# Shaping a minibinder against an N-acetyltransferase

The binder covered a mostly helical surface of an N-acetyltransferase from the Terrabacteria group, where a patch of nonpolar side chains lay among charged and polar ones. All structures and binding outcomes described here were predicted by computation, and none came from an experiment.

Target sequence: MHETVLTITSMETLEEALAFKTLNEEWIARIFTIEEADRVILDNPVENIMNRGGDVLIARDSDSIVGCVALVPTGAGVFELSKMSVTPELRGRGYGRKIIHAAINHARGLGATSLFLGSSTKLPNAVHLYESVGFKHVPVEQIRPMPYVRADVFMDMELVNTKTIFFKSQ

Starting binder, 74 residues: MSWEEEAAELLKELRRLAKAYGGEFADVYSDFFRIMTEVIEAGENVEERARAIIEEHKRKLAEARREHARERGQ

Structure prediction before any mutation:
Amino acid sequence: MHETVLTITSMETLEEALAFKTLNEEWIARIFTIEEADRVILDNPVENIMNRGGDVLIARDSDSIVGCVALVPTGAGVFELSKMSVTPELRGRGYGRKIIHAAINHARGLGATSLFLGSSTKLPNAVHLYESVGFKHVPVEQIRPMPYVRADVFMDMELVNTKTIFFKSQ
Amino acid sequence: MSWEEEAAELLKELRRLAKAYGGEFADVYSDFFRIMTEVIEAGENVEERARAIIEEHKRKLAEARREHARERGQ
Repeated sequence: MHETVLTITSMETLEEALAFKTLNEEWIARIFTIEEADRVILDNPVENIMNRGGDVLIARDSDSIVGCVALVPTGAGVFELSKMSVTPELRGRGYGRKIIHAAINHARGLGATSLFLGSSTKLPNAVHLYESVGFKHVPVEQIRPMPYVRADVFMDMELVNTKTIFFKSQ
Repeated sequence: MSWEEEAAELLKELRRLAKAYGGEFADVYSDFFRIMTEVIEAGENVEERARAIIEEHKRKLAEARREHARERGQ
């Protein structure tokens, strides 16, 4: 198995902020339409994510930015996993899976008790990836209001591991 | 010093103060980050515009520090 070593860290630089915006605008504009909720997040992630206790993670392969993901706090320990992207040239190499695992671990460190996301039937590879890492589909009667009109697939993941917590207390 | 290096240094200081104290420091931090990304993305007269924004936010940071110090003097 050839594993590229990704460095996945919090967004800190202006270059990283522009990459976060550009990587996400590419697929949103190509497949959908950029919505006001996208503008809020992509144009001002410091105010709307990081100053509110969330984070944006940037994935680098050496010096090249190859992917990103946002963890947007929504209150009560619930975070939205959002704005996931991998540069098109590197898709199919397991980068998306590595980025999601890093996001899940980082969300635990931020105090998250659950993650949720909205995706689309127009993004079947993304939906399959989320299923493969343990996200579950949300029953239609339990769907929360989502900020994006385009979203028609809703999934969540519980982050509290009661079995691990029980054994660590010993 | 290049404007990129100056911006990076100011951003680092603003991030540190925003995390430590919040308030006006968090506001200056988010404002600087947003405006600088807008200027870079627009791509017109970037150095001139970036240098003006850096100087403006250095002044805003100094004002936030003075206000913070006055609050502690209470």

The binder's second helix lay across target Leu14, Ala17, Leu18 and Val46, while its first helix reached target Glu12 and Leu14. Each trial made one change to the parent sequence, meaning the best binder design so far, and was judged against it.

## 1. Methionine at position 15

Methionine in place of Arg15, in the binder's first helix, was predicted to diminish binding sharply. Arginine had formed a salt bridge with target Glu12, whereas the uncharged methionine only rested against that residue. Binder Glu41 also stopped packing against target Lys21. The lost charge pair was probably the main cost.

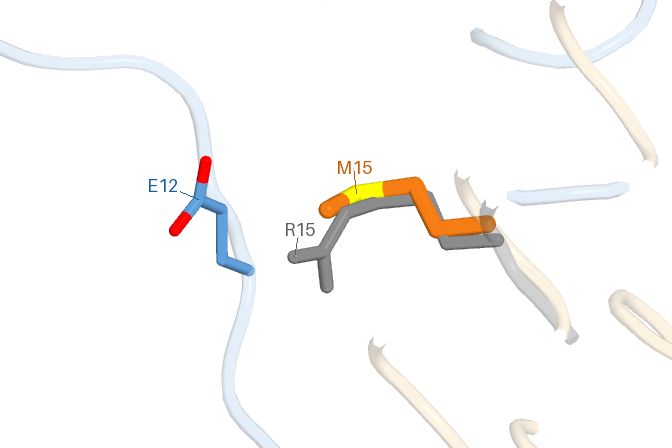
Methionine (orange) in place of binder Arg15 (gray), with target Glu12 in blue. In every panel, a dashed line is a polar contact in that particular model; the text follows the consensus of the predictions, so the two can differ.

## 2. Methionine at position 41

With methionine in place of Glu41, in the second helix, the design was expected to be a weaker binder. Glutamate had made a salt bridge to target Lys21, despite lying near the like charge of target Glu25. Methionine touched target Leu18 instead, a nonpolar contact that apparently could not repay the loss of the bridge.

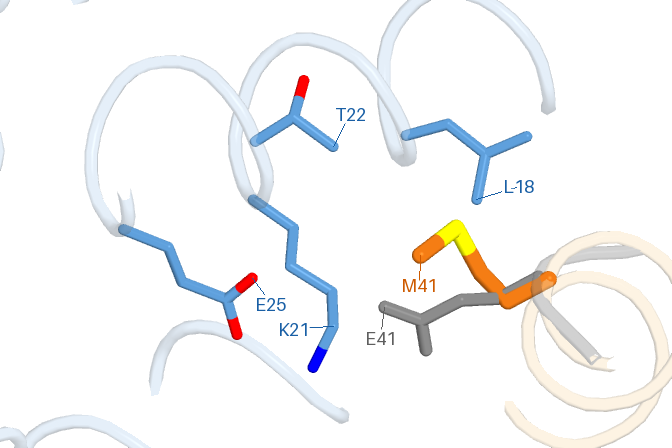
Methionine in place of binder Glu41, with target Leu18, Lys21, Thr22 and Glu25.

## 3. Arginine at position 41

The binder with arginine in place of Glu41 was predicted to bind more weakly. Reversing the charge created a salt bridge to target Glu25 but set a positive group beside target Lys21, the former partner. Of these opposite charges on the target, the lysine seemed the more useful one to pair with.

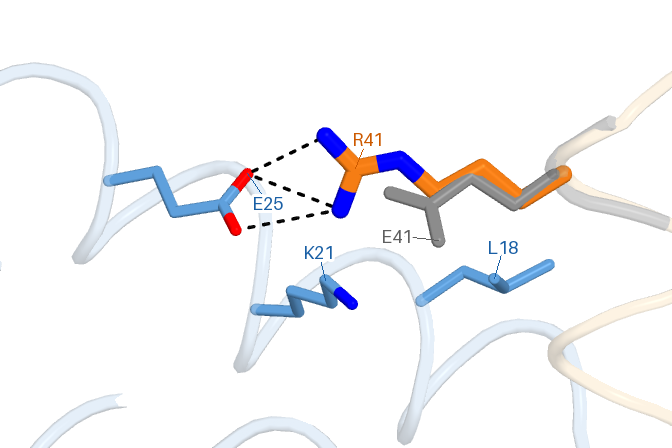
Arginine in place of binder Glu41, near target Leu18, Lys21 and Glu25.

## 4. Tyrosine at position 33

Tyrosine in place of Phe33, in the binder's second helix, made binding less likely, by the model. Phenylalanine had nestled among target Met11, Leu14, Ala17 and Val46. Tyrosine lost Met11 and Leu14 from that set and picked up target Pro45, suggesting that its polar hydroxyl fitted poorly in the nonpolar site.

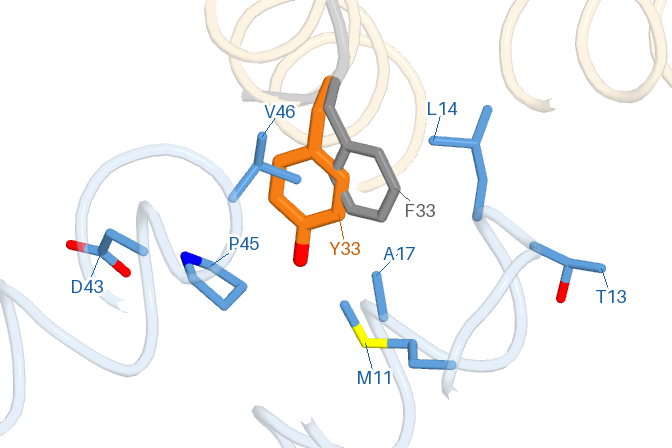
Tyrosine in place of binder Phe33, amid target residues including Met11, Leu14, Ala17, Pro45 and Val46.

## 5. Asparagine at position 30

Asparagine in place of Ser30, in the second helix, was expected to give a much weaker binder. Serine had sat against target Val46 and Glu47. The variant could not be placed reliably on the target, so its contacts were unknown, though a larger side chain may have crowded this spot.

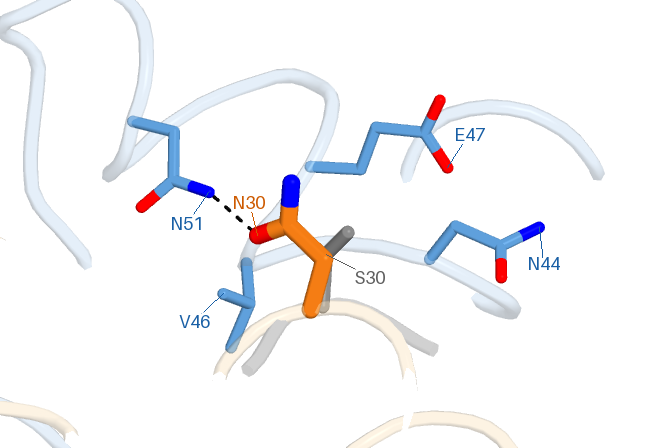
Asparagine in place of binder Ser30, with target Asn44, Val46, Glu47 and Asn51.

## 6. Glutamate at position 29

Glutamate in place of Tyr29, in the binder's second helix, was predicted to diminish binding. Both side chains touched target Val46, but a carboxylate was presumably a poorer neighbor for valine than an aromatic ring. Farther along the helix, binder Ile40 lost contact with target Leu18.

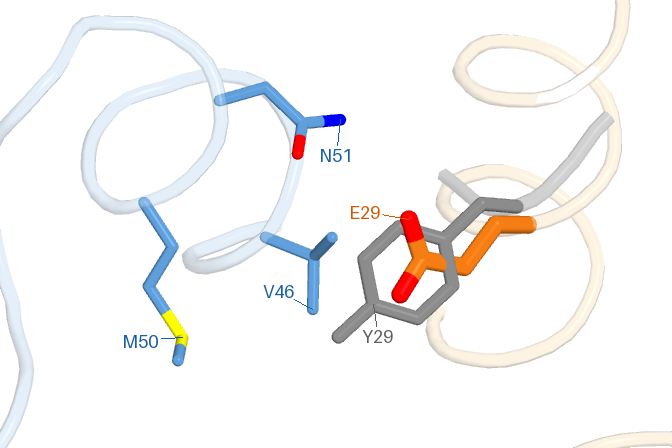
Glutamate in place of binder Tyr29, with target Val46, Met50 and Asn51.

## 7. Tyrosine at position 40

Tyrosine in place of Ile40, in the binder's second helix, left predicted binding about the same. The ring kept isoleucine's contacts with target Leu14 and Leu18 and also reached target Glu15, while binder Phe33 lost touch with target Leu14. Gain and loss may have canceled, and the starting design remained the parent sequence.

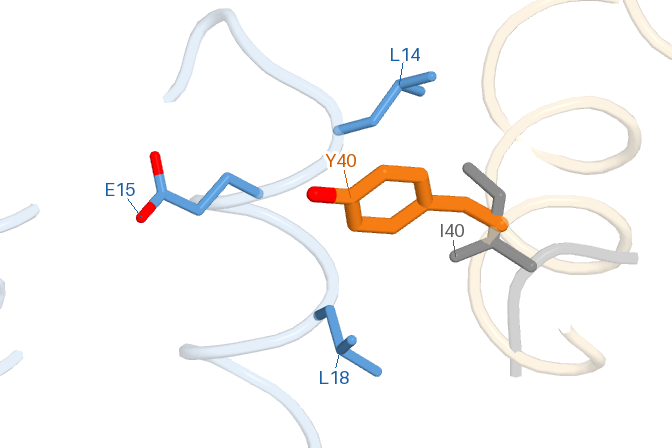
Tyrosine in place of binder Ile40, beside target Leu14, Glu15 and Leu18.

## 8. Valine at position 37

With valine in place of Thr37, in the second helix, the binder was predicted to bind more tightly. Both residues leaned on target Leu18. Valine has nearly the shape of threonine but carries a methyl instead of the hydroxyl, which probably suited the leucine better. Val37 was carried forward in the parent sequence.

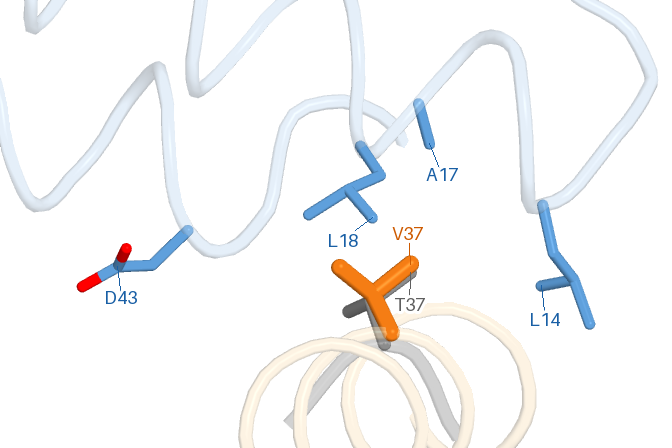
Valine in place of binder Thr37, with target Leu14, Ala17, Leu18 and Asp43.

## 9. Leucine at position 34

Leucine in place of Arg34, in the binder's second helix, made the design far less likely to bind, by the model. Each side chain lay against target Asn44, so the contacts did not explain the drop. A nonpolar residue may have been ill suited to this polar part of the surface.

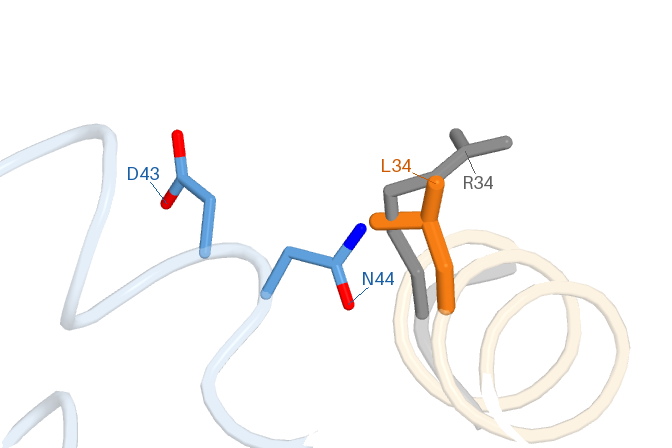
Leucine in place of binder Arg34, near target Asp43 and Asn44.

## 10. Asparagine at position 15

A much weaker binder was expected with asparagine in place of Arg15. Where arginine had both packed against target Glu12 and paired with its charge, asparagine kept no lasting contact with the target. Besides being neutral, it was probably too short to span the gap.

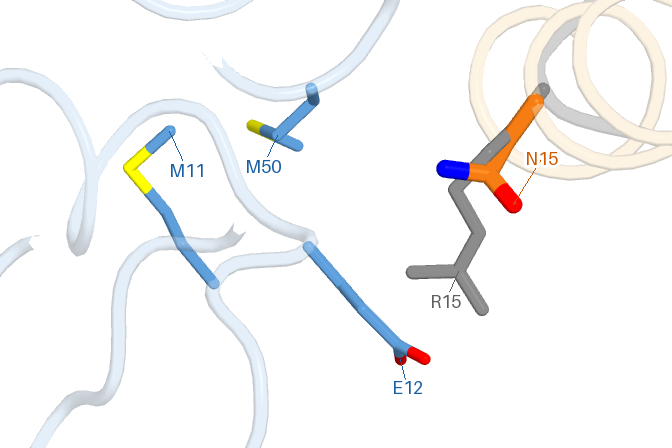
Asparagine in place of binder Arg15, with target Met11, Glu12 and Met50.

## 11. Tyrosine at position 30

Tyrosine in place of binder Ser30 was predicted to diminish binding greatly. In the current parent sequence, serine touched target Val46 and Glu47 and hydrogen-bonded to the latter. Tyrosine kept the packing, dropped that bond and reached target Asn51 to form another, while the backbone of binder Ala26 lost its own hydrogen bond to that asparagine. The bulky ring likely disturbed how the helix sat.

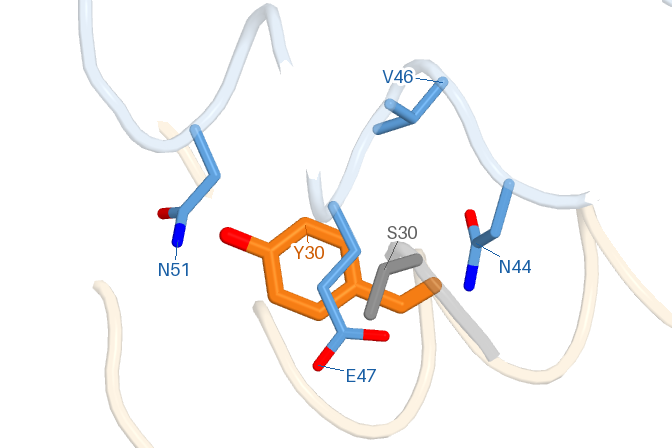
Tyrosine in place of binder Ser30, with target Asn44, Val46, Glu47 and Asn51.

## 12. Alanine at position 30

Alanine in place of binder Ser30 was predicted to boost binding. It stayed against target Val46 and Glu47, although it gave up serine's hydrogen bond to the glutamate. Set beside asparagine and tyrosine, this suggested that small size mattered more here than hydrogen bonding, and alanine's preference for helices may have helped. Ala30 joined Val37 in the parent sequence.

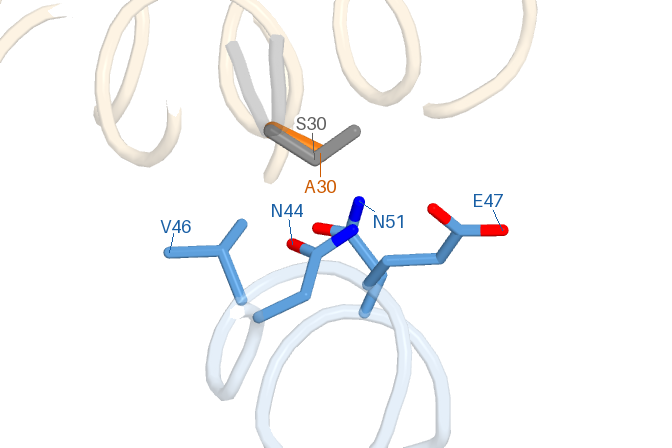
Alanine in place of binder Ser30, with target Asn44, Val46, Glu47 and Asn51.

## 13. Tryptophan at position 29

With tryptophan in place of Tyr29, the binder was predicted to bind about as tightly as before. The larger ring kept target Val46 and extended to target Met50 and Asn51. Elsewhere, binder Leu11 met target Thr13 and binder Phe33 met target Glu12, but binder Arg15 lost a hydrogen bond it had been making to that glutamate's backbone. Broader contact brought no clear benefit, and Tyr29 stayed.

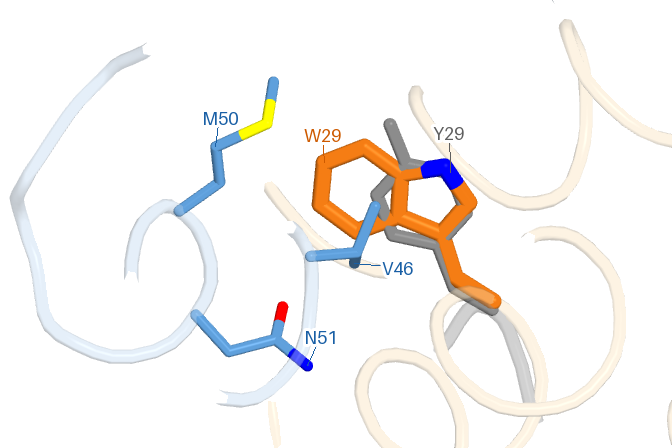
Tryptophan in place of binder Tyr29, beside target Val46, Met50 and Asn51.

## 14. Glutamine at position 15

Glutamine in place of binder Arg15 gave a design predicted to bind more weakly. It preserved the packing and backbone hydrogen bond with target Glu12, and binder Leu11 gained contact with target Thr13, but the salt bridge was gone. As with methionine and asparagine, the result pointed to the value of a positive charge here.

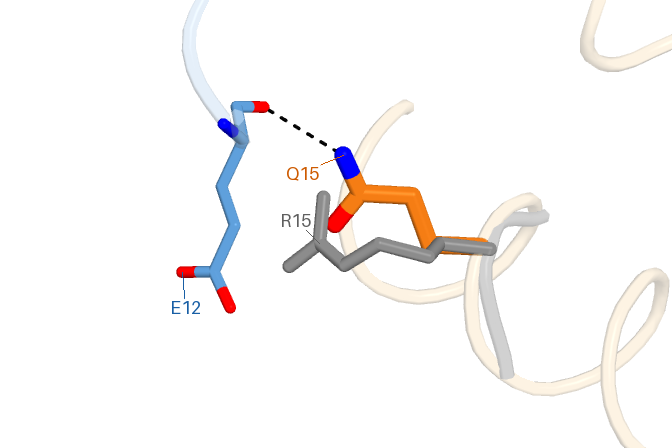
Glutamine in place of binder Arg15, next to target Glu12.

## 15. Glutamine at position 34

By the model, binding was less likely with glutamine in place of binder Arg34. Glutamine kept the contact with target Asn44 and even added a hydrogen bond to it, leaving the decline unexplained by contacts. Both glutamine and leucine removed a positive charge, which might have been attracted from a distance to acidic residues such as target Asp43.

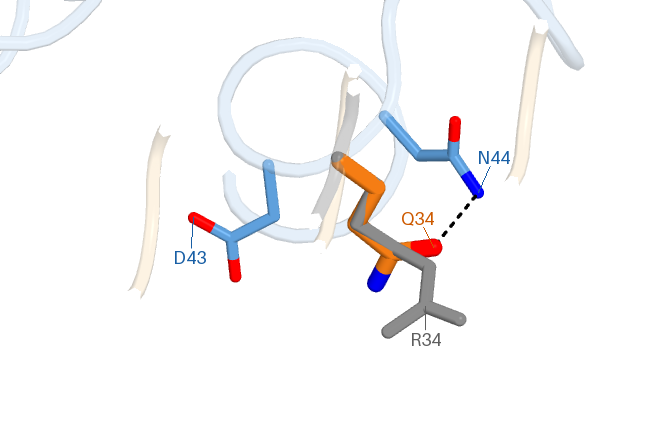
Glutamine in place of binder Arg34, near target Asp43 and Asn44.

## 16. Arginine at position 69

Arginine in place of Ala69, in the binder's third helix, made no appreciable difference to predicted binding. Neither residue had a persistent contact with the target, as befitted a position outside the interface. The change was not kept.

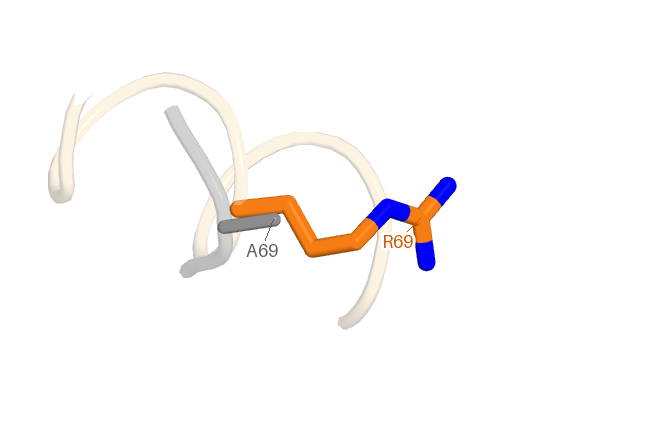
Arginine in place of binder Ala69, with no target residue close enough to show.

## 17. Methionine at position 33

The design with methionine in place of Phe33 was expected to be a stronger binder. Methionine retained the contacts with target Leu14, Ala17 and Val46 and gave up target Met11, while binder Leu11 gained target Thr13. A flexible, nonpolar chain may have fitted this site better than the rigid ring of phenylalanine or tyrosine. Met33 entered the parent sequence.

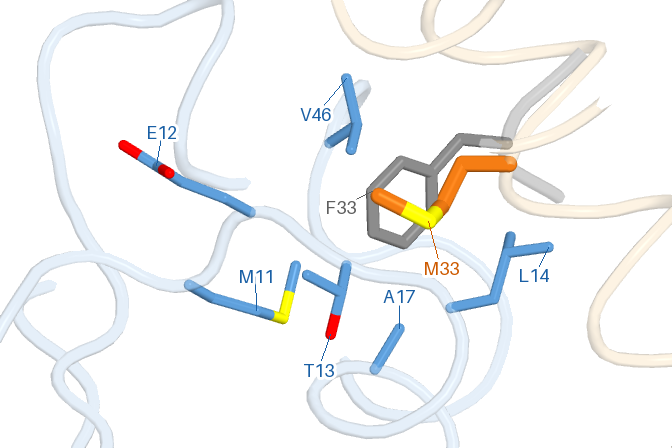
Methionine in place of binder Phe33, among target residues including Met11, Thr13, Leu14, Ala17 and Val46.

## The resulting design and the target's preferences

The best design overall combined alanine in place of Ser30, methionine in place of Phe33 and valine in place of Thr37. It was predicted to bind far more tightly than the starting design, with a confidently modeled interface.

Final sequence: MSWEEEAAELLKELRRLAKAYGGEFADVYADFMRIMVEVIEAGENVEERARAIIEEHKRKLAEARREHARERGQ

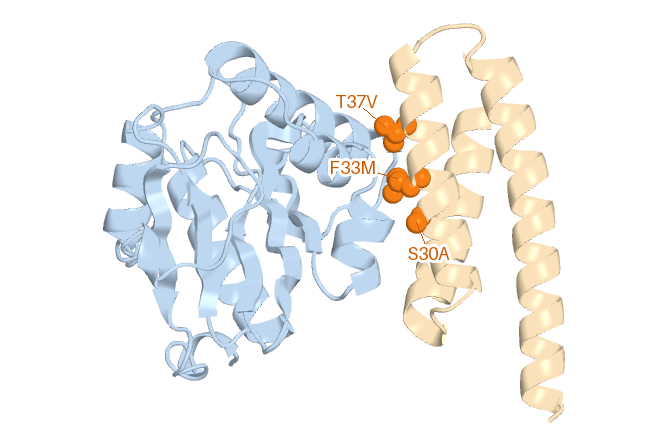
The final complex, with the target pale blue, the binder pale orange and the side chains that differ from the start as orange spheres.

At the center of the interface, the predictions favored a nonpolar face on the binder's second helix: flexible methionine at position 33 against target Leu14, Ala17 and Val46, and valine at 37 against target Leu18. Binder position 30 did best with a small alanine. Tyrosine and tryptophan served about equally at 29, as did isoleucine and tyrosine at 40. Binder Leu11, Ala26 and Met36 also contacted the target but were never varied.

Around that center, the predictions favored charged binder residues: arginine at 15 for target Glu12, glutamate at 41 for target Lys21, and arginine at 34 beside target Asn44. They weighed against neutralizing any of these, reversing the charge at 41, or giving the binder glutamate at 29, tyrosine at 33 or a larger side chain at 30.